# A minibinder for the tautomerase cis-CaaD-like domain-containing protein

Our target is the tautomerase cis-CaaD-like domain-containing protein from Mycosphaerellales.

Target sequence: MPTYVVTHHTNRLQPAQKTNIVQAITQIHSQEGRAPQYLVQVIFNPIPPGDWFINARPVPADQIWIRGDIRPGRTEEQKNRLCERMTAECAAAVGIEGSFVWVYIVDADKTSEFGKVLPKPGEEAKWLEEIDGSVRERYGF

Starting binder sequence: MSPAERAEDARLEAFISRLLDNVSSNPKAFRNLARVLPDKMSDLSPASKERVREKARGIAASLGLTDVKV

The predicted pose of the binder on its target:
Amino acid sequence: MPTYVVTHHTNRLQPAQKTNIVQAITQIHSQEGRAPQYLVQVIFNPIPPGDWFINARPVPADQIWIRGDIRPGRTEEQKNRLCERMTAECAAAVGIEGSFVWVYIVDADKTSEFGKVLPKPGEEAKWLEEIDGSVRERYGF
Amino acid sequence: MSPAERAEDARLEAFISRLLDNVSSNPKAFRNLARVLPDKMSDLSPASKERVREKARGIAASLGLTDVKV
């Protein structure tokens, strides 16, 4: 149910590094959010050099920004742990220092997935049971 | 453990081992990973946890870090 967008410099991440990041994000969210791994979406957003700044300066080649839009209802402590783990584990997945990694976690109040509007937080189990078999087959779940 | 549980445990251990390899020559990155390693290992079997800890201790020693606990 969450979507994570990983912003990085064009060509900075090799395919194996992308796979490591996907595995880290999916596992972190599953452990901390207690959500099935098959509901985690991860997108890589390449940015050309010269289009990305911090303090009005071009960011380092190693800069990473992870934005997660997640279901509401988590405590501040749970979100802090998501940020801490995303930072440390995604940095390790790339082999860089954690100081290059920014993580934003945002509650998404209204979403639709697989063509269906999600219910109130805490009512996801019934919604999950209604996912069509053809959709399950398409994504391998 | 069932065969499925053993397979998942092994897959997670292998992934954590890969992360450790990626930071094995970078003290700052290793320290950052070590800080969250207990949380990441939480679902591992006791035997898999010990193998991960042993590997992490070996990296700490090779980096000359005596104050890192795993």
């Amino acid at each position: 149910m969450p979507t994570y967008v990983v912003t990085h410099h064009t060509n900075r991440l090799q395919p194996a590094q992308k796979t490591n990041i996907v595995q880290a994000i999916t596992q972190i969210h599953s452990q901390e959010g207690r959500a099935p791994q098959y509901l985690v979406q991860v997108i890589f957003n390449p940015i050309p050099p010269g289009d990305w700044f911090i303090n009005a300066r071009p960011v380092p080649a190693d800069q990473i920004w992870i934005r997660g839009d997640i279901r509401p209802g988590r405590t501040e402590e749970q979100k802090n742990r998501l940020c801490e783990r995303m930072t440390a584990e995604c940095a390790a997945a790339v082999g860089i220092e954690g100081s290059f990694v920014w993580v934003y976690i945002v509650d998404a109040d209204k979403t639709s997935e697989f063509g269906k509007v999600l219910p109130k937080p805490g009512e996801e189990a019934k919604w999950l049971e209604e996912i069509d078999g053809s959709v399950r087959e398409r994504y391998g779940f | 453990m069932s065969p499925a549980e053993r397979a998942e445990d092994a897959r997670l251990e292998a992934f954590i081992s890969r992360l450790l390899d990626n930071v094995s020559s970078n003290p700052k990155a290793f320290r950052n990973l070590a800080r969250v390693l207990p949380d990441k290992m939480s679902d591992l079997s006791p035997a898999s946890k010990e193998r991960v800890r042993e590997k992490a201790r070996g990296i700490a020693a090779s980096l000359g870090l005596t104050d890192v606990k795993v």

All the structures here are models, and every effect on binding is a computed estimate, untested by experiment.

## The two helices facing the target

We begin on the binder's first helix. With lysine in place of Leu19, predicted binding deteriorates sharply. Leucine rests against the target's Ala92 and Ala93, and with lysine there, the binder can no longer be placed reliably on the target. Alanines offer only methyl groups, so a likely problem is bringing a charge onto a nonpolar patch. The starting design remains the reference, the best design so far, on which each round builds.

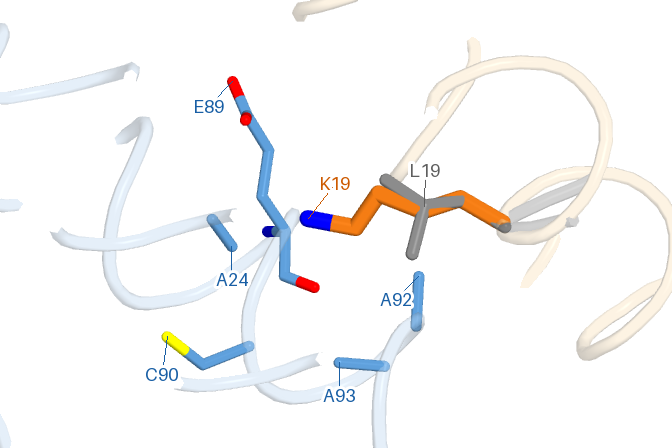
Lysine (orange) in place of the binder's Leu19 (gray), laid onto the earlier pose, with target residues including Glu89, Ala92 and Ala93 in blue. In every panel, a dashed line is a polar contact in that particular model; the discussion ignores those that don't recur across predictions.

In round 2, on the second helix, what tyrosine in place of Asp39 does to predicted binding is strengthen it. The aspartate lies against the target's Arg85, but it is also close to the target's Glu32, another negative charge. Tyrosine keeps the Arg85 contact and reaches the target's Arg81 too. It plausibly both relieves the repulsion and gives the arginines a broad ring to lie against. We carry Tyr39 forward.

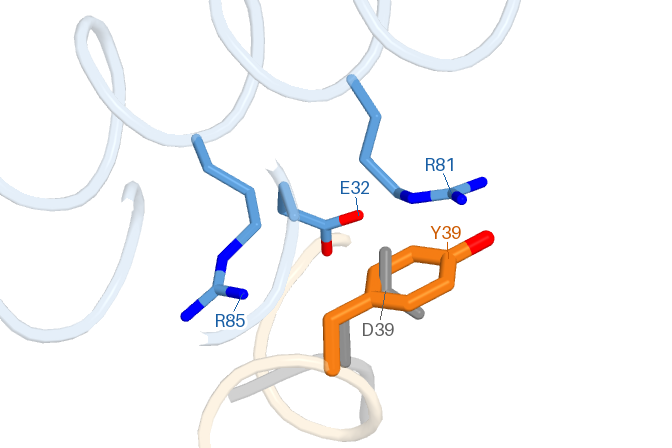
Tyrosine in place of the binder's Asp39, with the target's Glu32, Arg81 and Arg85.

Round 3 takes that new reference as its baseline, and alanine in place of Val36 greatly lowers predicted affinity. On the binder's second helix, valine nestles among the target's Glu84, Arg85, Ala88 and Glu89. The alanine variant yields no trustworthy complex. Remember that charged residues have hydrocarbon stems: valine can pack against these, while a lone methyl group probably falls short.

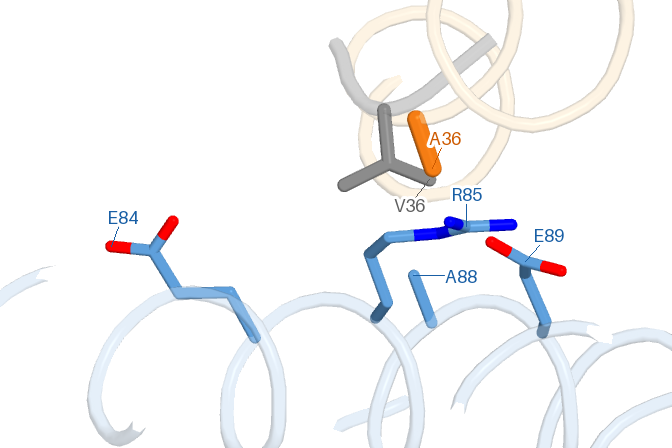
Alanine in place of the binder's Val36, with the target's Glu84, Arg85, Ala88 and Glu89.

Round 4 combines arginine in place of Leu12, phenylalanine in place of Leu19 and asparagine in place of Val36, and modelled binding deteriorates badly. On the first helix, Arg12 gives up leucine's contact with the target's Gln27. Phe19 keeps the target's Ala92 and Ala93 and spreads onto its Asn20, Ala24 and Glu89, while the binder's Phe15 trades Asn20 for Gln27. Asn36 retains only the target's Arg85. We cannot divide the blame, but the wider reach at position 19 does not rescue this combination.

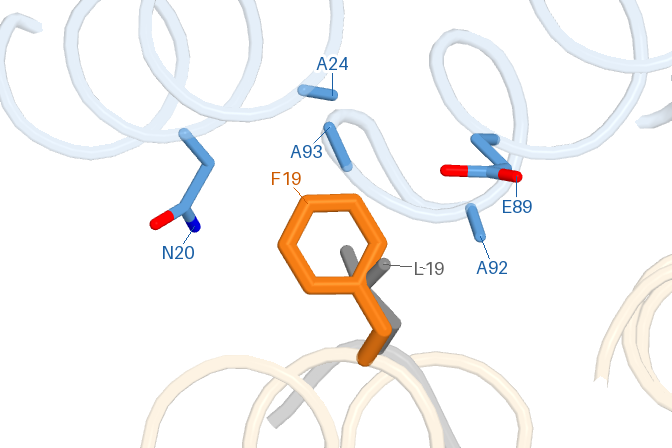
Phenylalanine in place of the binder's Leu19, with the target's Asn20, Ala24, Glu89, Ala92 and Ala93.

In round 5, the predicted effect of glutamate in place of Asn22 is to weaken binding. From the first helix, asparagine hydrogen-bonds to the backbone of the target's Ala92 and Ala93, where a helix ends. Glutamate merely grazes the target's Ala92 and Gly95. This end of a helix exposes carbonyl oxygens, so the site probably favors a hydrogen-bond donor, which a charged glutamate side chain cannot supply.

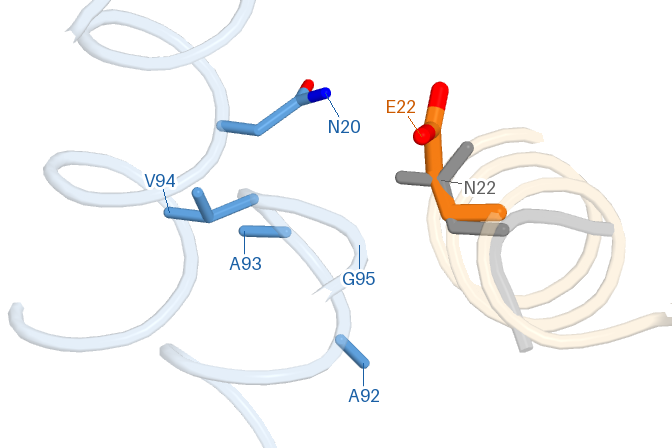
Glutamate in place of the binder's Asn22, with target residues including Ala92, Ala93 and Gly95.

In round 6, valine in place of Leu19 drops computed affinity far below the reference. Where leucine packs against the target's Ala92 and Ala93, valine leaves us without a dependable bound arrangement. Being hydrophobic is apparently not enough here. Valine is shorter and less comfortable in a helix, and either could matter.

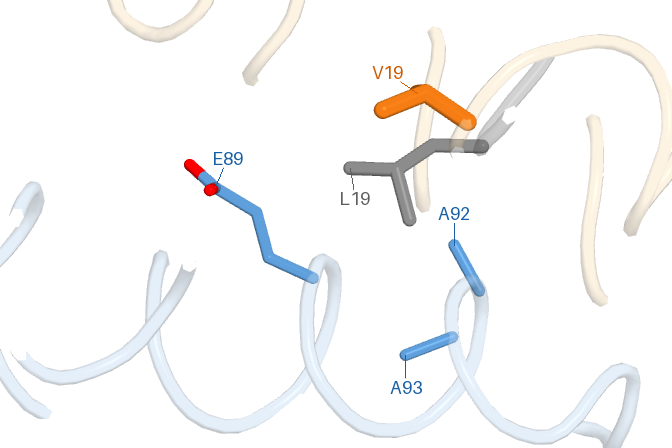
Valine in place of the binder's Leu19, with the target's Glu89, Ala92 and Ala93.

## Around the target's Gln31 and Gly98

Round 7 brings leucine in place of Phe15, serine in place of Lys40 and glutamate in place of Ser42, and predicted binding deteriorates. Phe15, on the first helix, covers the target's Asn20, Gln23 and Ala24; leucine finds no lasting contact. Lys40, on the second, hydrogen-bonds with the target's Gln27 and Gln31 and forms a salt bridge with its Glu89; serine manages just a hydrogen bond to Glu89. In the binder's loop, Glu42 loses serine's hydrogen bond to Gln31. New contacts elsewhere, including with the target's Glu97 and Gly98, do not compensate, and any of the mutations could be responsible.

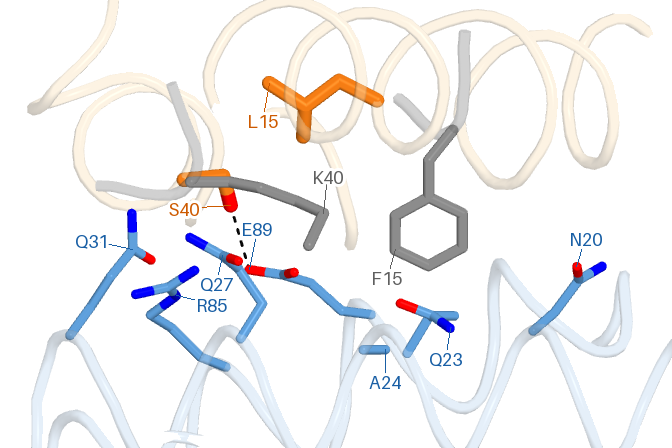
Serine in place of the binder's Lys40 and leucine in place of its Phe15, with target residues including Asn20, Gln23, Ala24, Gln27 and Glu89.

In round 8, what glutamate in place of Asp43 does to modelled binding is leave it about as is. This loop aspartate hydrogen-bonds to the target's Gln31. The longer glutamate only brushes it, and the backbone hydrogen bond between the binder's Lys40 and Gln31 goes as well. These bonds seem to contribute little. With nothing gained, we keep Asp43.

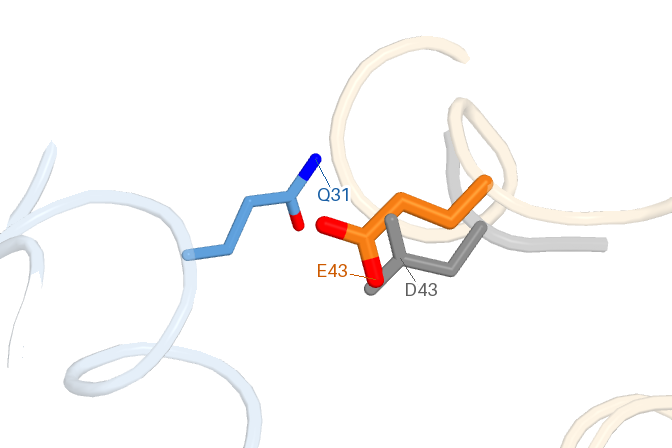
Glutamate in place of the binder's Asp43, with the target's Gln31.

In round 9, aspartate in place of Asn32 raises predicted affinity above the reference. The asparagine, on the second helix, hardly meets the target's Ala88 and Gly98. Aspartate hydrogen-bonds to the Gly98 backbone, and the binder's Lys28 settles against the target's Glu97, although its Lys40 loses a backbone hydrogen bond with the target's Gln27. The two side chains are nearly the same shape, which suggests that the charged carboxylate is the better partner for a backbone NH. Asp32 joins Tyr39 in the reference.

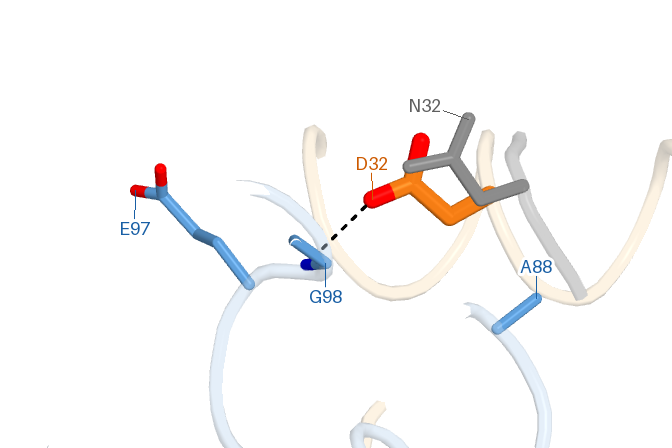
Aspartate in place of the binder's Asn32, with the target's Ala88, Glu97 and Gly98.

## The helical faces and the target's alanines

Round 10 has asparagine in place of Leu19, glutamine in place of Asn22 and alanine in place of Lys28, and computed binding deteriorates steeply. In the reference, Leu19 and Asn22 engage the target's Ala92 and Ala93, and Lys28, on the second helix, leans on the target's Glu97. The variant's placement is too uncertain for us to read new contacts. Losing Leu19 is a reasonable suspect given the earlier rounds, but this one does not isolate it.

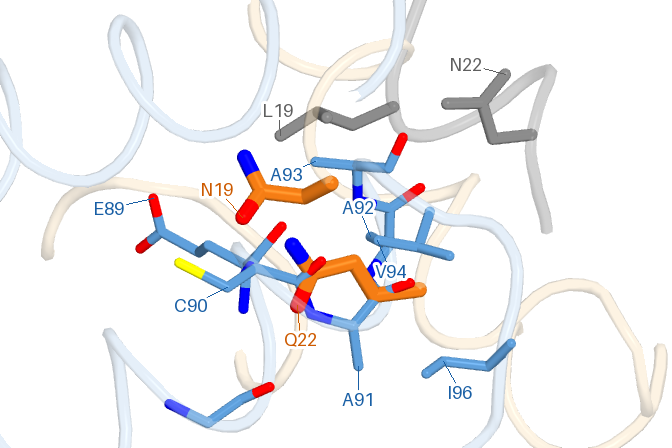
Glutamine in place of the binder's Asn22 and asparagine in place of its Leu19, laid onto the earlier pose, with target residues including Glu89, Ala92 and Ala93.

In round 11, the expected effect of valine in place of Phe15 is to weaken binding greatly. The aromatic ring spans the target's Asn20, Gln23 and Ala24, whereas valine scarcely reaches Gln23. The binder's Lys40 regains its backbone hydrogen bond with the target's Gln27, to little avail. Since leucine also fails to cover this patch, a large, flat side chain appears to suit it best.

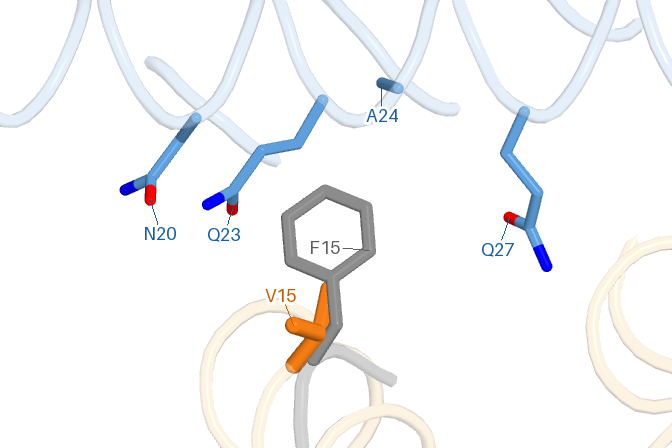
Valine in place of the binder's Phe15, with the target's Asn20, Gln23, Ala24 and Gln27.

With the reference as the baseline for round 12, leucine in place of Val36 lowers predicted affinity by a wide margin. Of valine's contacts with the target's Glu84, Arg85, Ala88 and Glu89, leucine keeps only Arg85. The binder's Arg18 and Tyr39 pick up hydrogen bonds, but its Asn22, Lys28 and Asp32 lose their links to the target's Ala93, Glu97 and Gly98, respectively. An extra carbon seems enough to shift the binder. Taken with the alanine result, this points to a site with a narrow tolerance for size.

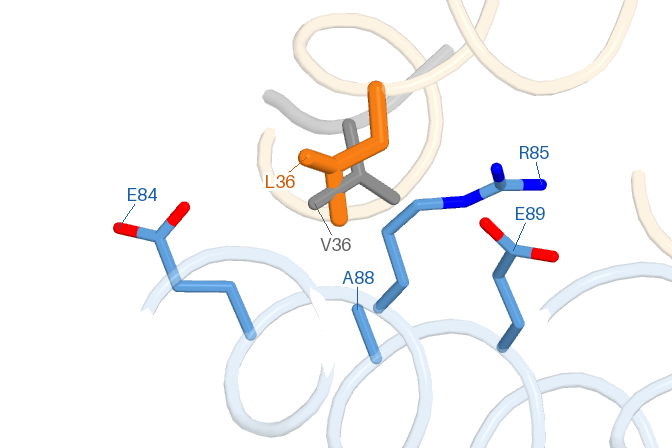
Leucine in place of the binder's Val36, with the target's Glu84, Arg85, Ala88 and Glu89.

Round 13 puts glutamine in place of Phe15, valine in place of Asp32 and tryptophan in place of Tyr39, and modelled binding deteriorates severely. Of the ring's target partners, Gln15 keeps only Gln23. Val32 exchanges the bond to the target's Gly98 for packing against its Ala88. Trp39 holds on to the target's Arg81 and Arg85, adding Glu84 and a backbone hydrogen bond with Gln31. Meanwhile, the binder's Val36 loses the target's Glu89, and the binder's Lys40 loses Gln31. With so much changing, we cannot judge tryptophan on its own.

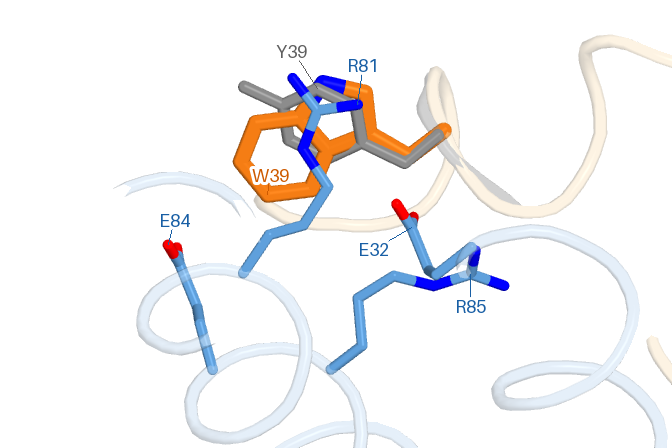
Tryptophan in place of the binder's Tyr39, with the target's Glu32, Arg81, Glu84 and Arg85.

## The second helix and the connecting loop

In round 14, what glycine in place of Ala29, phenylalanine in place of Leu33 and alanine in place of Lys40 do to predicted binding is strengthen it. All lie on the second helix. Gly29, like alanine, just skims the target's Ile96 and Glu97. Phe33 keeps leucine's contact with the target's Ala92 and extends to its Glu89. Ala40 has only glancing contacts: it gives up lysine's hydrogen bonds and Glu89 salt bridge, but also removes a positive charge near the target's Arg85.

Elsewhere, the binder's Asn26 gains a hydrogen bond to the backbone of the target's Gly95, and the binder's Asp43 packs against the target's Gln31. Better packing and less repulsion are both possible explanations, and we cannot separate them. All three mutations enter the reference.

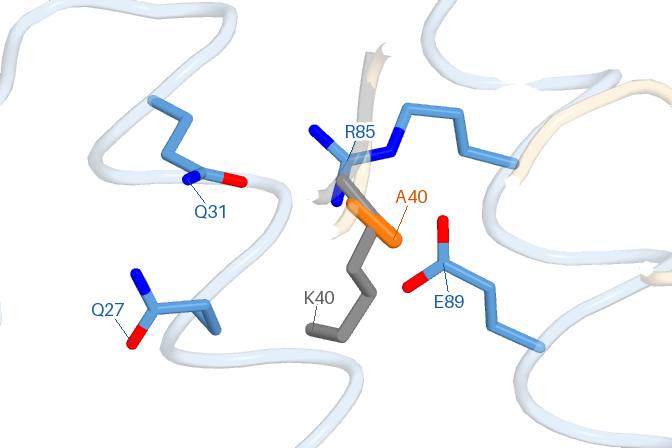
Alanine in place of the binder's Lys40, with the target's Gln27, Gln31, Arg85 and Glu89.

In round 15, asparagine in place of Ser25, alanine in place of Gly29 and threonine in place of Asp32 lower computed affinity relative to that reference. Loop position 25 makes no persistent contact either way, and Ala29 only grazes the target's Ile96. Thr32 rests on the target's Ala88 instead of bonding to its Gly98, and the binder's Asn26 lets go of the target's Gly95. The lost backbone bonds may explain the decline, though no single mutation is isolated.

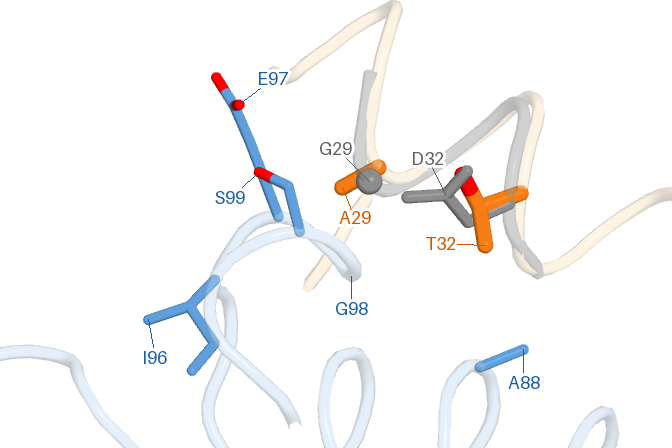
Threonine in place of the binder's Asp32 and alanine in place of its Gly29, with target residues including Ala88, Ile96 and Gly98.

## From the target's Gly95 loop across to Gln27

In round 16, with leucine in place of Asn22, predicted binding deteriorates sharply. Leucine still lies against the target's Ala92 and Ala93, but its side chain cannot hydrogen-bond to their backbone. The binder's Asn26, Phe33 and Asp43 also lose contacts with the target's Gly95, Ala92 and Gln31, respectively. As with glutamate, the missing ingredient appears to be asparagine's hydrogen-bond donor.

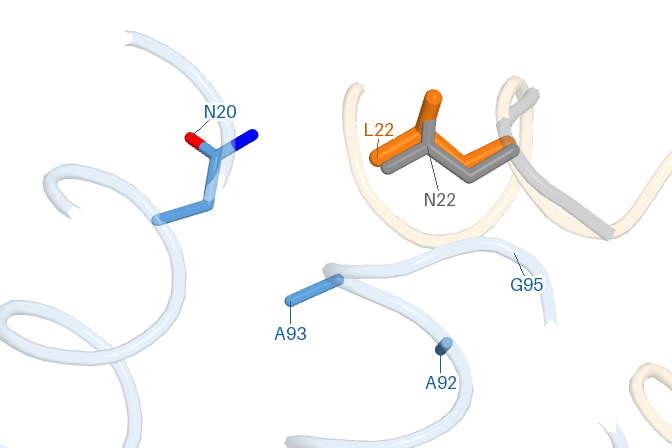
Leucine in place of the binder's Asn22, with the target's Asn20, Ala92, Ala93 and Gly95.

In round 17, what serine in place of Asp32 does to modelled binding is weaken it. The bond to the target's Gly98 disappears, leaving a faint touch on its Ala88, and the binder's Asn26 again loses the target's Gly95. Serine is shorter and neutral. Set beside asparagine, it suggests that this position benefits from both aspartate's reach and its charge.

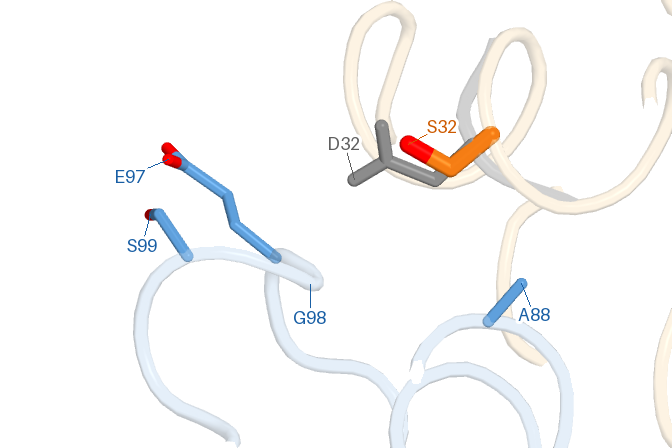
Serine in place of the binder's Asp32, with the target's Ala88, Glu97, Gly98 and Ser99.

In round 18, arginine in place of Leu12 keeps predicted affinity at about the level of the reference. Leucine packs against the target's Gln27, while arginine lightly brushes its Gln27, Gln31 and Gln37. These polar surroundings seem to tolerate either, hinting that the loss in round 4 comes from the other mutations, though the reference has since changed. Leu12 stays.

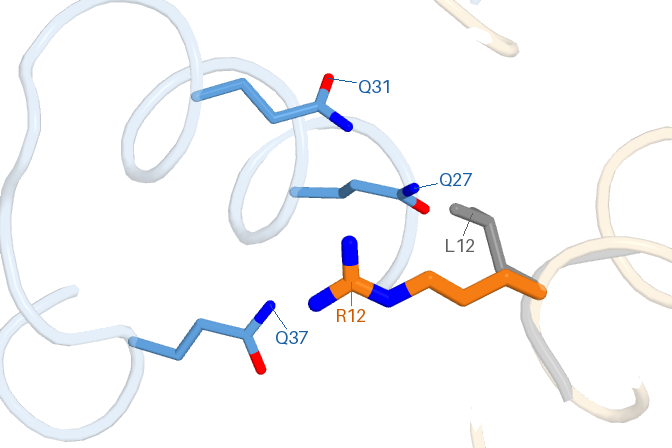
Arginine in place of the binder's Leu12, with the target's Gln27, Gln31 and Gln37.

In round 19, with arginine in place of Leu19, expected binding deteriorates greatly. Arginine keeps the target's Ala92, trades Ala93 for Ala24, and adds a hydrogen bond to Gln27 and a salt bridge with Glu89. That sounds attractive, but the binder's Phe15 comes away from the target's Asn20 and Ala24, and the binder's Asp43 stops packing against the target's Gln31. The new polar contacts presumably cannot repay the cost of burying a charge and disturbing the neighboring ring.

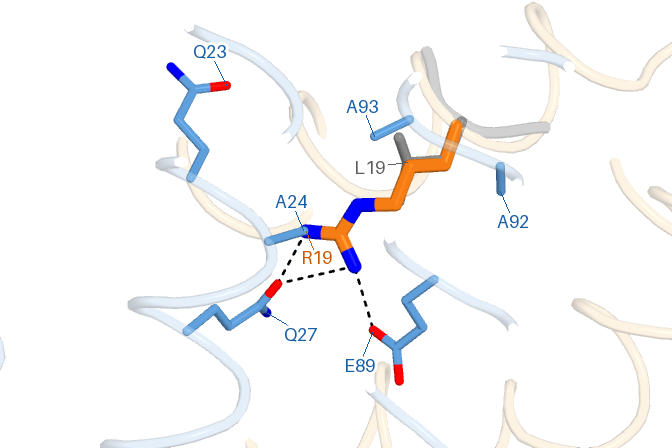
Arginine in place of the binder's Leu19, with target residues including Ala24, Gln27, Glu89 and Ala92.

## The whole interface

The best design overall is the reference from round 14, carrying Gly29, Asp32, Phe33, Tyr39 and Ala40. It is predicted to bind far better than the start, and its interface is modelled with confidence.

Final binder sequence: MSPAERAEDARLEAFISRLLDNVSSNPKGFRDFARVLPYAMSDLSPASKERVREKARGIAASLGLTDVKV

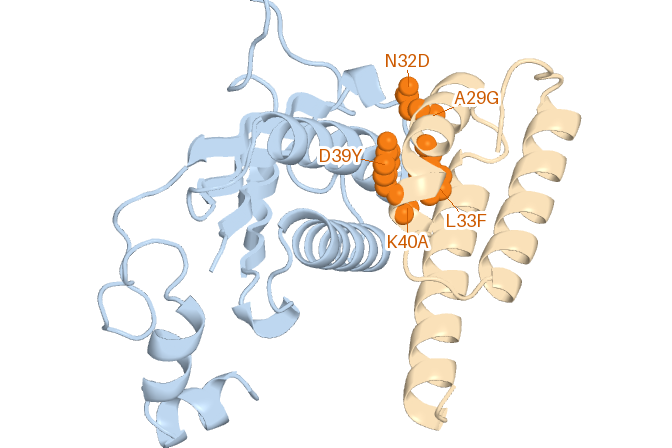
The final complex, with the target in pale blue, the binder in pale orange and the side chains that differ from the start as orange spheres.

So what does this target want? The predictions favor hydrophobic binder side chains of closely matched shape: Phe15 across the target's Asn20, Gln23 and Ala24, Leu19 on its Ala92 and Ala93, and Val36 among its Glu84, Arg85, Ala88 and Glu89. Around these, they favor polar groups matched to the target's backbone, with the binder's Asn22 as a donor to Ala92 and Ala93 and its Asp32 as an acceptor from Gly98. At binder position 39, beside the target's arginines, tyrosine is preferred to aspartate. The binder's Gly29, Phe33 and Ala40 are supported only as a set, while positions 12 and 43 tolerate the single mutations tried.

The predictions argue against a positive charge or a smaller side chain at binder position 19, against shrinking Phe15, against making Val36 either larger or smaller, and against giving up the hydrogen bonds that Asn22 and Asp32 make to the target's backbone.